# Nanobody recognition of a stage 0 sporulation protein A homolog

Target, the stage 0 sporulation protein A homolog from Eubacteriales: MRNMSYGVKKKKILIIEDDPVLNQGICLTLGRAEYEIEKAFCLEEARSRYKKESFDLVLLDFNLPDGSGYDFLKEIRQESKESILILTTNDLEIDMIKALGLRVDDYVTKPFSLMVLRARVEALLRCSSMDRRQEID

Starting nanobody, numbered sequentially along the chain: QVQLVESGGGLVQAGGSLRLSCAASGSLGSINTRGWYRQAPGKQRELVATINSDGILRYADSVKGRFTISRDNAKNTVYLQMNSLKPEDTAVYYCRHLLLRDDIVSEYWGQGTQVTVSS

Backbone model:
């Protein structure tokens, strides 16, 4: 299967956030030549995009207009290896995820700095690359 | 720091109207989204209506044509005019403000105001 960039594979990021201002702000902050960013503004759109492509990182806001990000997290964690960063408003959501045993790689709570979010995304994508190197190529 | 104060909820008969207000203390900055969510017992919180700093409006399908969101920036207040109310509109209504200022993303929620629509 050919991709858009012969010989250079970009890291693919799915951003799931219903607020257009925040979604665009995150995309601009994360914008780099090394990243290919896809956006979803609701749970249904997130499911559609996730079905069509593989992602190296999913950034998931739990507050979505058509359901809980928890349902999406449960759906994808059945089979997936990608990094997941949860964007949340309170520690109760974090406690629920931990109590249910769902694997999540990082959490960011509001309020947060977009630059801090960028640093965390970069760290997750760096760690994912190291994990792949330790596996059979 | 922003504090949100909701008002205007209450008990109303089906077909009636209510107007919710959400007054914000403190500066909202130039980039923001303000609006309303609601939560009925046993259900997940859902979007009702939002207005962003550019004036772009968004409504849940279930309230289109019946509810109108508006703002008065001089008073730092957002309004939700709710007409033709139905029993299924019964919920706690929450004011929400999302701000992007100085690269900081902040989210504020009101304490909620009860709307009860009787048949």
């Amino acid at each position: 299967m050919r991709n858009m960039s012969y010989g250079v594979k970009k890291k693919k990021i799915l951003i799931i956030e219903d607020d257009p201002v925040l979604n665009q702000g995150i995309c601009l902050t994360l914008g780099r030549a090394e990243y290919e960013i896809e956006k979803a503004f609701c749970l249904e759109e997130a499911r559609s995009r996730y079905k069509k492509e593989s992602f190296d990182l999913v950034l998931l806001d739990f507050n979505l207009p058509d359901g809980s990000g928890y349902d999406f997290l449960k759906e994808i964690r059945q089979e997936s290896k990608e990094s997941i960063l949860i964007l949340t408003t309170n520690d109760l959501e974090i406690d629920m995820i931990k109590a249910l045993g769902l694997r999540v790689d990082d959490y960011v709570t509001k309020p947060f700095s977009l630059m801090v979010l960028r640093a965390r995304v970069e760290a997750l994508l760096r760690c994912s690359s190291m994990d792949r190197r330790q596996e059979i190529d | 720091q922003v504090q949100l104060v909701e008002s205007g909820g209450g008990l109303v008969q089906a077909g009636g109207s209510l107007r919710l207000s959400c007054a914000a203390s403190g500066s909202l900055g130039s980039i923001n989204t303000r609006g309303w969510y609601r939560q009925a017992p046993g259900k997940q919180r859902e979007l009702v209506a939002t207005i962003n700093s550019d004036g772009i409006l968004r409504y849940a399908d279930s309230v289109k044509g019946r509810f109108t969101i508006s703002r008065d920036n001089a008073k730092n207040t957002v309004y939700l005019q709710m007409n033709s109310l139905k029993p299924e509109d019964t919920a706690v209504y929450y004011c929400r403000h999302l701000l992007l200022r100085d690269d900081i993303v902040s989210e504020y929620w009101g304490q909620g105001t009860q709307v009860t629509v009787s048949s």

All structures and binding effects described here are computational predictions, with no experimental measurement behind them.

## Asp103Asn and Glu107Asp

The first design makes two mutations in the binder's CDR3, Asp103Asn and Glu107Asp, and predicted binding is essentially unchanged. Residue 103 keeps its backbone hydrogen bond to target Leu114, which needs no side-chain charge. The shorter acid at 107 preserves the salt bridge to target Lys110 and also touches Thr89. New polar contacts elsewhere bring no evident benefit, and the starting nanobody remains the current lead.

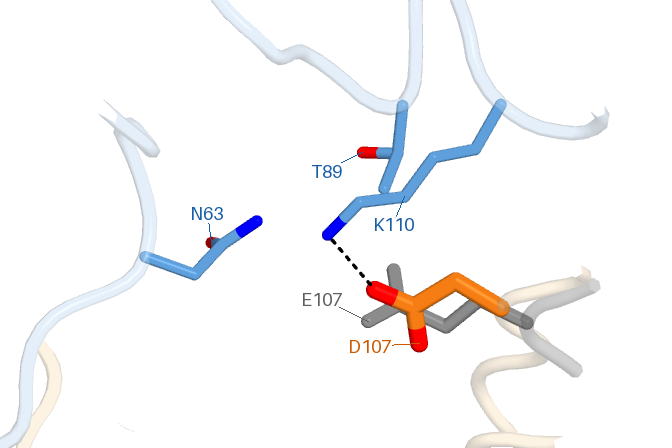
Glu107Asp beside target Asn63, Thr89 and Lys110, with the old side chain gray, the new one orange and target residues blue. The close-ups each come from a single predicted structure, whose polar contacts are dashed; the text goes by what most predictions agree on, which may be fewer bonds.

## Asn52Thr and Leu100Ile

Combining Asn52Thr in CDR2 with Leu100Ile in CDR3 greatly improves predicted binding. Asn52 has no persistent partner, whereas Thr52 rests against target Val21. Residue 100 shifts from target Leu114 to Val21 and Leu22. The two beta-branched side chains plausibly cover this nonpolar helical surface well enough to outweigh hydrogen bonds lost by framework Tyr37 and Gln44. Neither mutation can be credited alone, and both are carried forward.

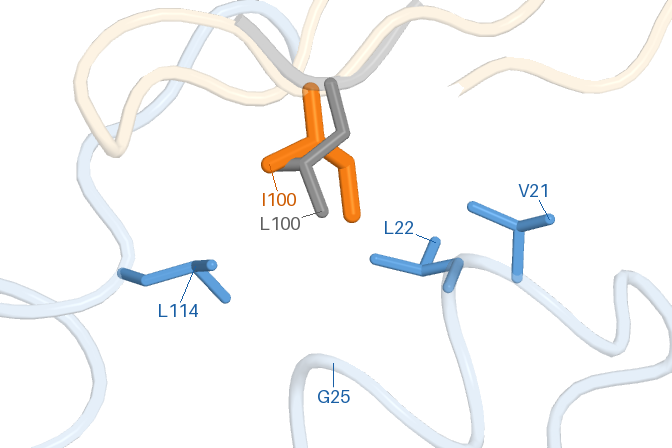
Leu100Ile with target Val21, Leu22, Gly25 and Leu114.

## Ile100Tyr

With Ile100Tyr in CDR3, predicted binding is sharply reduced. Tyrosine gives up target Val21 and Leu22 and meets Leu114, as the original leucine does. The ring probably fits the helix less well than compact isoleucine, and added contacts from binder Gln44 and Trp109 do not compensate. Ile100 stays.

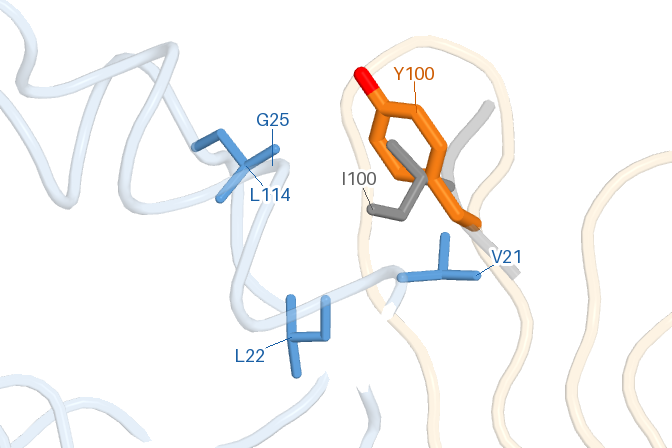
Ile100Tyr with target Val21, Leu22, Gly25 and Leu114.

## Arg96Leu

The CDR3 mutation Arg96Leu greatly reduces predicted binding. In the current lead, Arg96 forms a salt bridge with target Asp19 while lying near the like-charged Lys110. Leucine removes that possible repulsion but makes no lasting contact of its own. The salt bridge appears to be worth more than the repulsion costs, and arginine is retained.

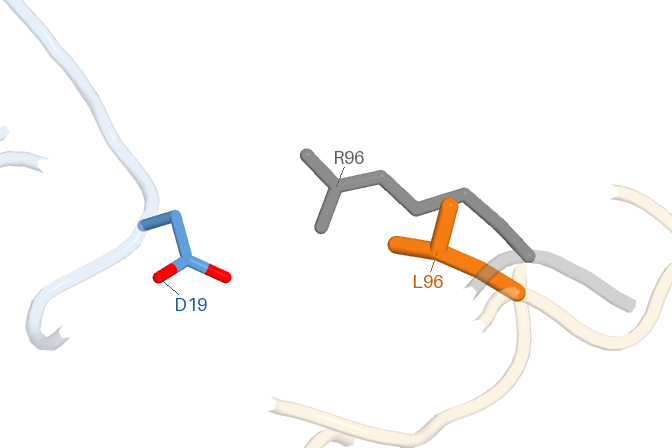
Arg96Leu beside target Asp19.

## Arg101Leu

Making the same exchange farther along CDR3, Arg101Leu, improves predicted binding. Neither arginine nor leucine is in sustained contact with the target here, so the contacts do not explain the gain. This design becomes the current lead.

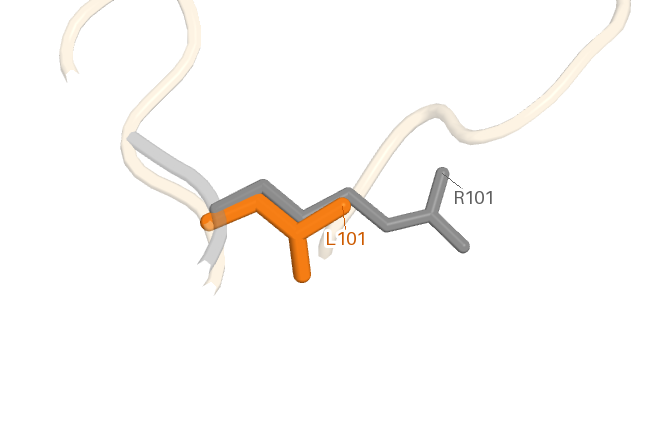
Arg101Leu, with no target residue near enough to be drawn.

## Asn32Leu and Thr52Phe

When Asn32Leu in CDR1 accompanies Thr52Phe in CDR2, predicted binding is greatly reduced. In the current lead, Asn32 grazes target Val21, and Thr52 sits against Pro20 and Val21. The variant cannot be placed reliably on the target, so its contacts are unknown. Phenylalanine may be too large for the threonine's site, but Leu32 could also be responsible. Neither is kept.

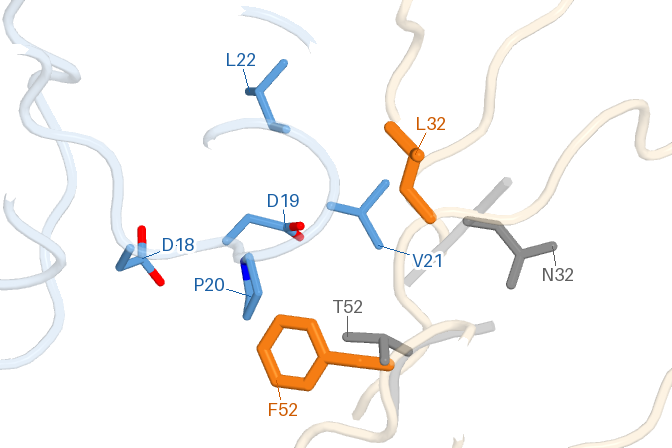
Thr52Phe and Asn32Leu, overlaid on the earlier design's pose, with target Asp18, Asp19, Pro20, Val21 and Leu22.

## Ser53Gly and Leu98Phe

Ser53Gly in CDR2 and Leu98Phe in CDR3 together bring a large reduction in predicted binding. Glycine loses serine's marginal contact with target Val21. Phe98 keeps leucine's partners, target Asp19 and Leu22, and adds Val21. Other contacts rearrange, with some gained, while binder Thr52 loses target Pro20 and binder Asp103 loses target Met115. Crowding by the ring or a looser CDR2 could account for the result, and both mutations are dropped.

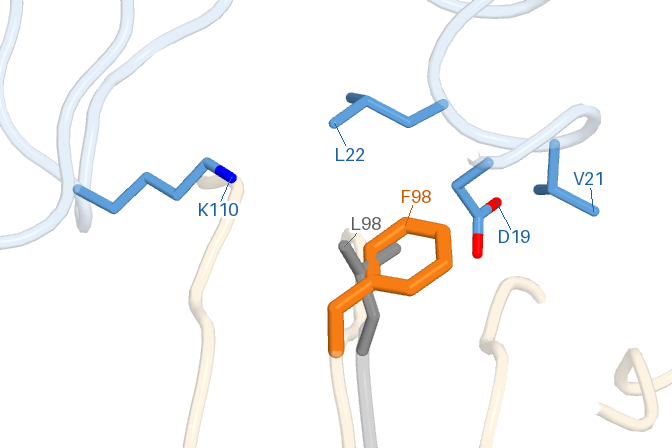
Leu98Phe among target Asp19, Val21, Leu22 and Lys110.

## Asn32Phe and Leu99Gln

The design carrying Asn32Phe in CDR1 and Leu99Gln in CDR3 shows improved predicted binding. Phe32, like asparagine, only brushes target Val21, and residue 99 has no regular partner before or after. Binder Ile100, however, gains a contact with target Leu114. A subtle resettling of the loops is a possible explanation, though the two mutations' shares cannot be separated. Both join the current lead.

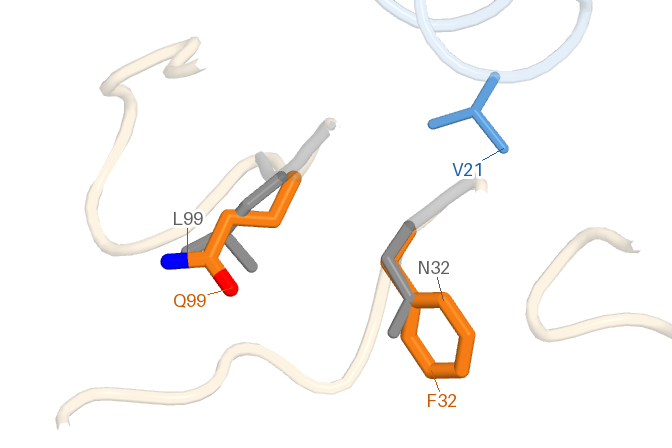
Asn32Phe and Leu99Gln with target Val21.

## Leu28Ile and Phe32Leu

Two CDR1 mutations, Leu28Ile and Phe32Leu, leave predicted binding much reduced. Residue 28 stays out of the interface. Leu32 engages target Val21 more fully than phenylalanine does, but binder Ile100 loses its hold on that same residue. This may be a poor trade, even with binder Ile104 newly reaching target Pro111, although an effect of Ile28 cannot be excluded. The current lead stands.

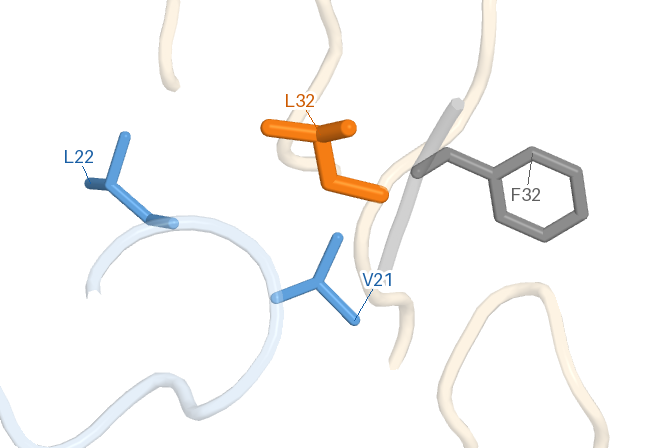
Phe32Leu near target Val21 and Leu22.

## Ile100Ala and Val105Ile

Pairing Ile100Ala with Val105Ile in CDR3 strongly reduces predicted binding. Alanine loses the contacts that Ile100 makes with target Val21 and Leu114. Ile105 retains valine's contacts with target Leu22, Phe112 and Leu114, including the backbone hydrogen bond to Phe112. Lost nonpolar coverage at 100 is the simpler explanation, but extra bulk at 105 may contribute. Neither mutation is adopted.

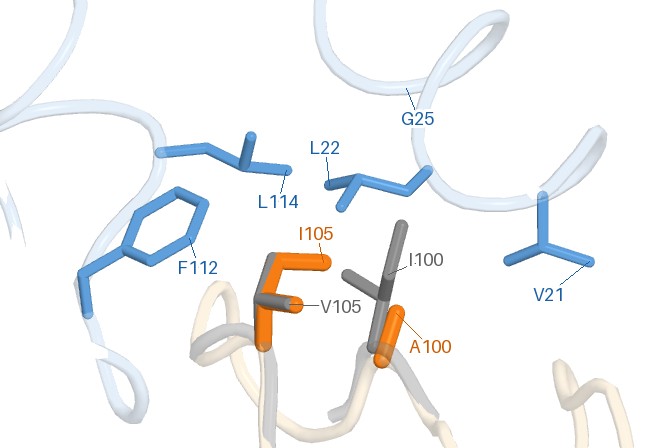
Val105Ile and Ile100Ala with target Val21, Leu22, Gly25, Phe112 and Leu114.

## Thr33Val and Ser106Leu

With Thr33Val in CDR1 and Ser106Leu in CDR3, predicted binding is greatly reduced. Thr33 lies against target Asp19 and hydrogen-bonds to it. Valine, similar in shape but lacking the hydroxyl, contacts Val21 instead. Residue 106 only skims target Pro111 in either form, while binder Ile104 loses target Phe112. The missing hydrogen bond is a likely cause, though this pair does not isolate it. Both mutations are set aside.

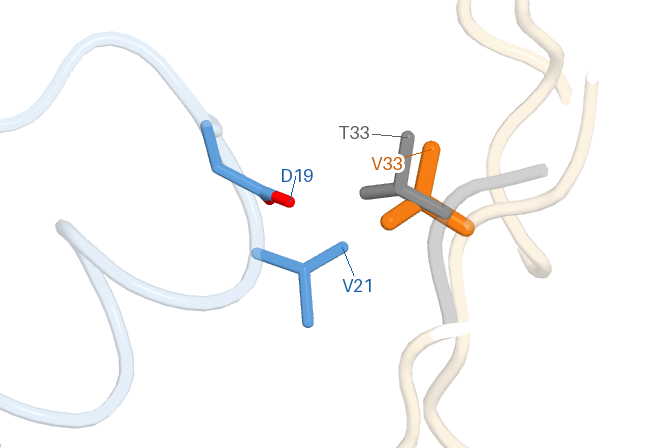
Thr33Val beside target Asp19 and Val21.

## Asp103Val

Asp103Val in CDR3 leaves predicted binding about the same. Aspartate hydrogen-bonds to target Ser113 and to the backbone of Leu114 and Met115. Valine forfeits these side-chain bonds and the packing against Leu114, yet keeps the main-chain bond to Leu114 and the contact with Met115. The aspartate's bonds may do little more than repay the cost of shedding water. The current lead keeps Asp103.

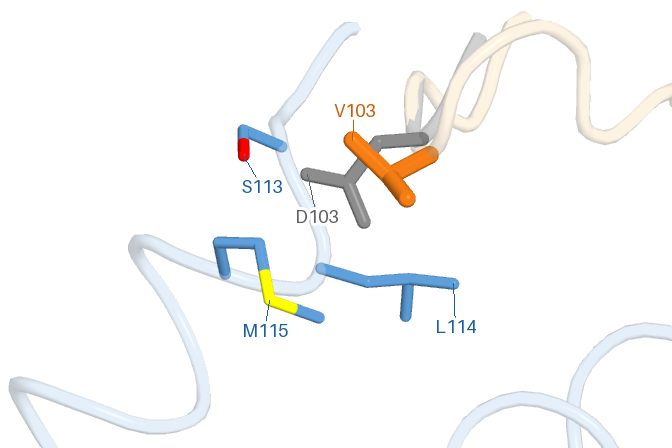
Asp103Val with target Ser113, Leu114 and Met115.

## Val105Leu

The single CDR3 mutation Val105Leu sharply reduces predicted binding. The backbone hydrogen bond to target Phe112 survives, as do contacts with Leu22 and Phe112, but the side chain now meets Lys110 in place of Leu114. Leucine is longer and branches farther from the backbone, which apparently suits this hydrophobic site less well. Val105 is retained.

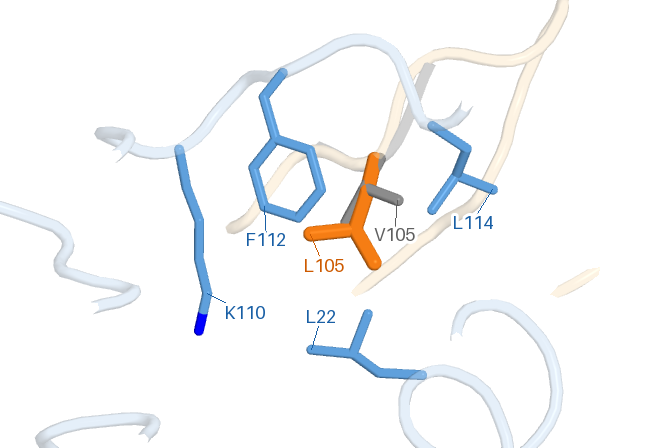
Val105Leu among target Leu22, Lys110, Phe112 and Leu114.

## Thr33Lys

After Thr33Lys in CDR1, predicted binding is greatly reduced. Lysine gains a salt bridge to target Asp18 and still touches Asp19, but Asp19 loses both threonine's hydrogen bond and its salt bridge with binder Arg96. Nonpolar contacts also shift. Taken with the Val33 design, this suggests that a small hydrogen-bond donor suits the position better than an added charge. Thr33 stays.

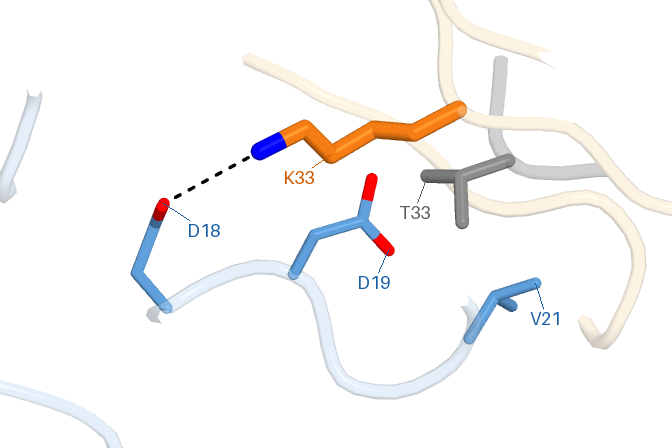
Thr33Lys with target Asp18, Asp19 and Val21.

## Arg58Leu and Asp103Ile

Arg58Leu in CDR2 and Asp103Ile in CDR3 produce no appreciable change in predicted binding. Leu58 loses arginine's salt bridge and hydrogen bond to target Asp18, along with its contact with Pro20. Ile103 behaves like valine, keeping the backbone bond to target Leu114 and touching Met115. Arg58 thus seems dispensable, unless the two mutations offset each other. Neither is carried forward.

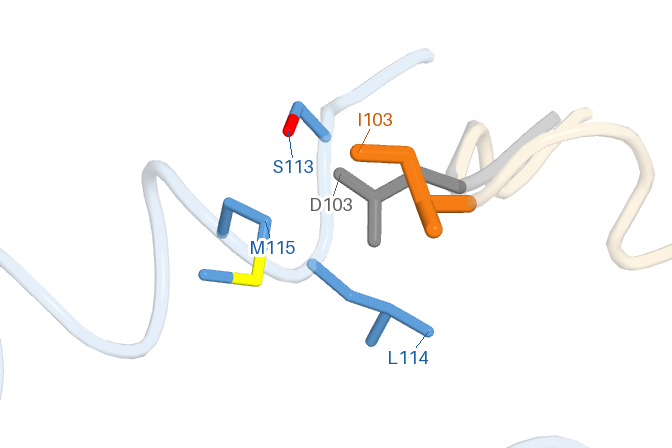
Asp103Ile with target Ser113, Leu114 and Met115.

## The resulting nanobody

The best design overall carries Asn32Phe, Asn52Thr, Leu99Gln, Leu100Ile and Arg101Leu. Its predicted binding is greatly improved over the start, and its interface is modelled with confidence.

Its sequence is: QVQLVESGGGLVQAGGSLRLSCAASGSLGSIFTRGWYRQAPGKQRELVATITSDGILRYADSVKGRFTISRDNAKNTVYLQMNSLKPEDTAVYYCRHLQILDDIVSEYWGQGTQVTVSS

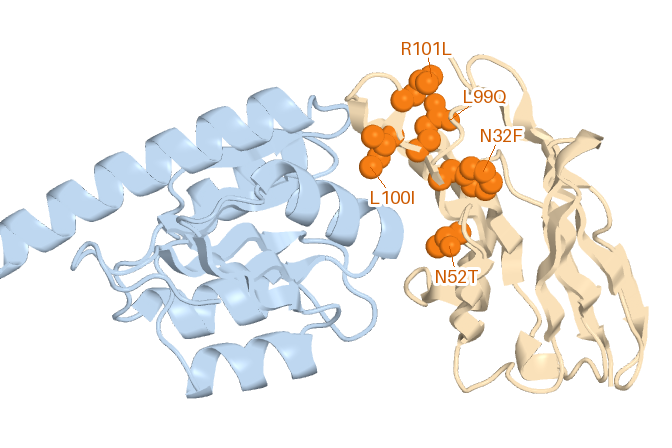
The whole complex, with the target pale blue, the binder pale orange and side chains that differ from the start as orange spheres.

## What this target asks of a binder

The predictions favor closely fitted aliphatic side chains over the target's Val21, Leu22, Phe112 and Leu114. Binder Leu98, Ile100 and Val105 supply these, with Thr52 beside Val21. Shape appears to matter as much as hydrophobicity: Tyr100 and Leu105 are each disfavored, as are the paired designs containing Phe52, Phe98 or Ala100.

Among polar contacts, the predictions favor keeping target Asp19 paired with both the hydroxyl of binder Thr33 and the charge of Arg96. Trading these for a salt bridge to Asp18 is best avoided. CDR3 also makes backbone hydrogen bonds from positions 103 and 105 to target Leu114 and Phe112. The side chain at 103 can vary, either acid at 107 reaches target Lys110, and Arg58 may be replaceable.

Finally, the predictions favor binder Leu101 and the combination of Phe32 with Gln99, although these residues make little or no direct contact with the target.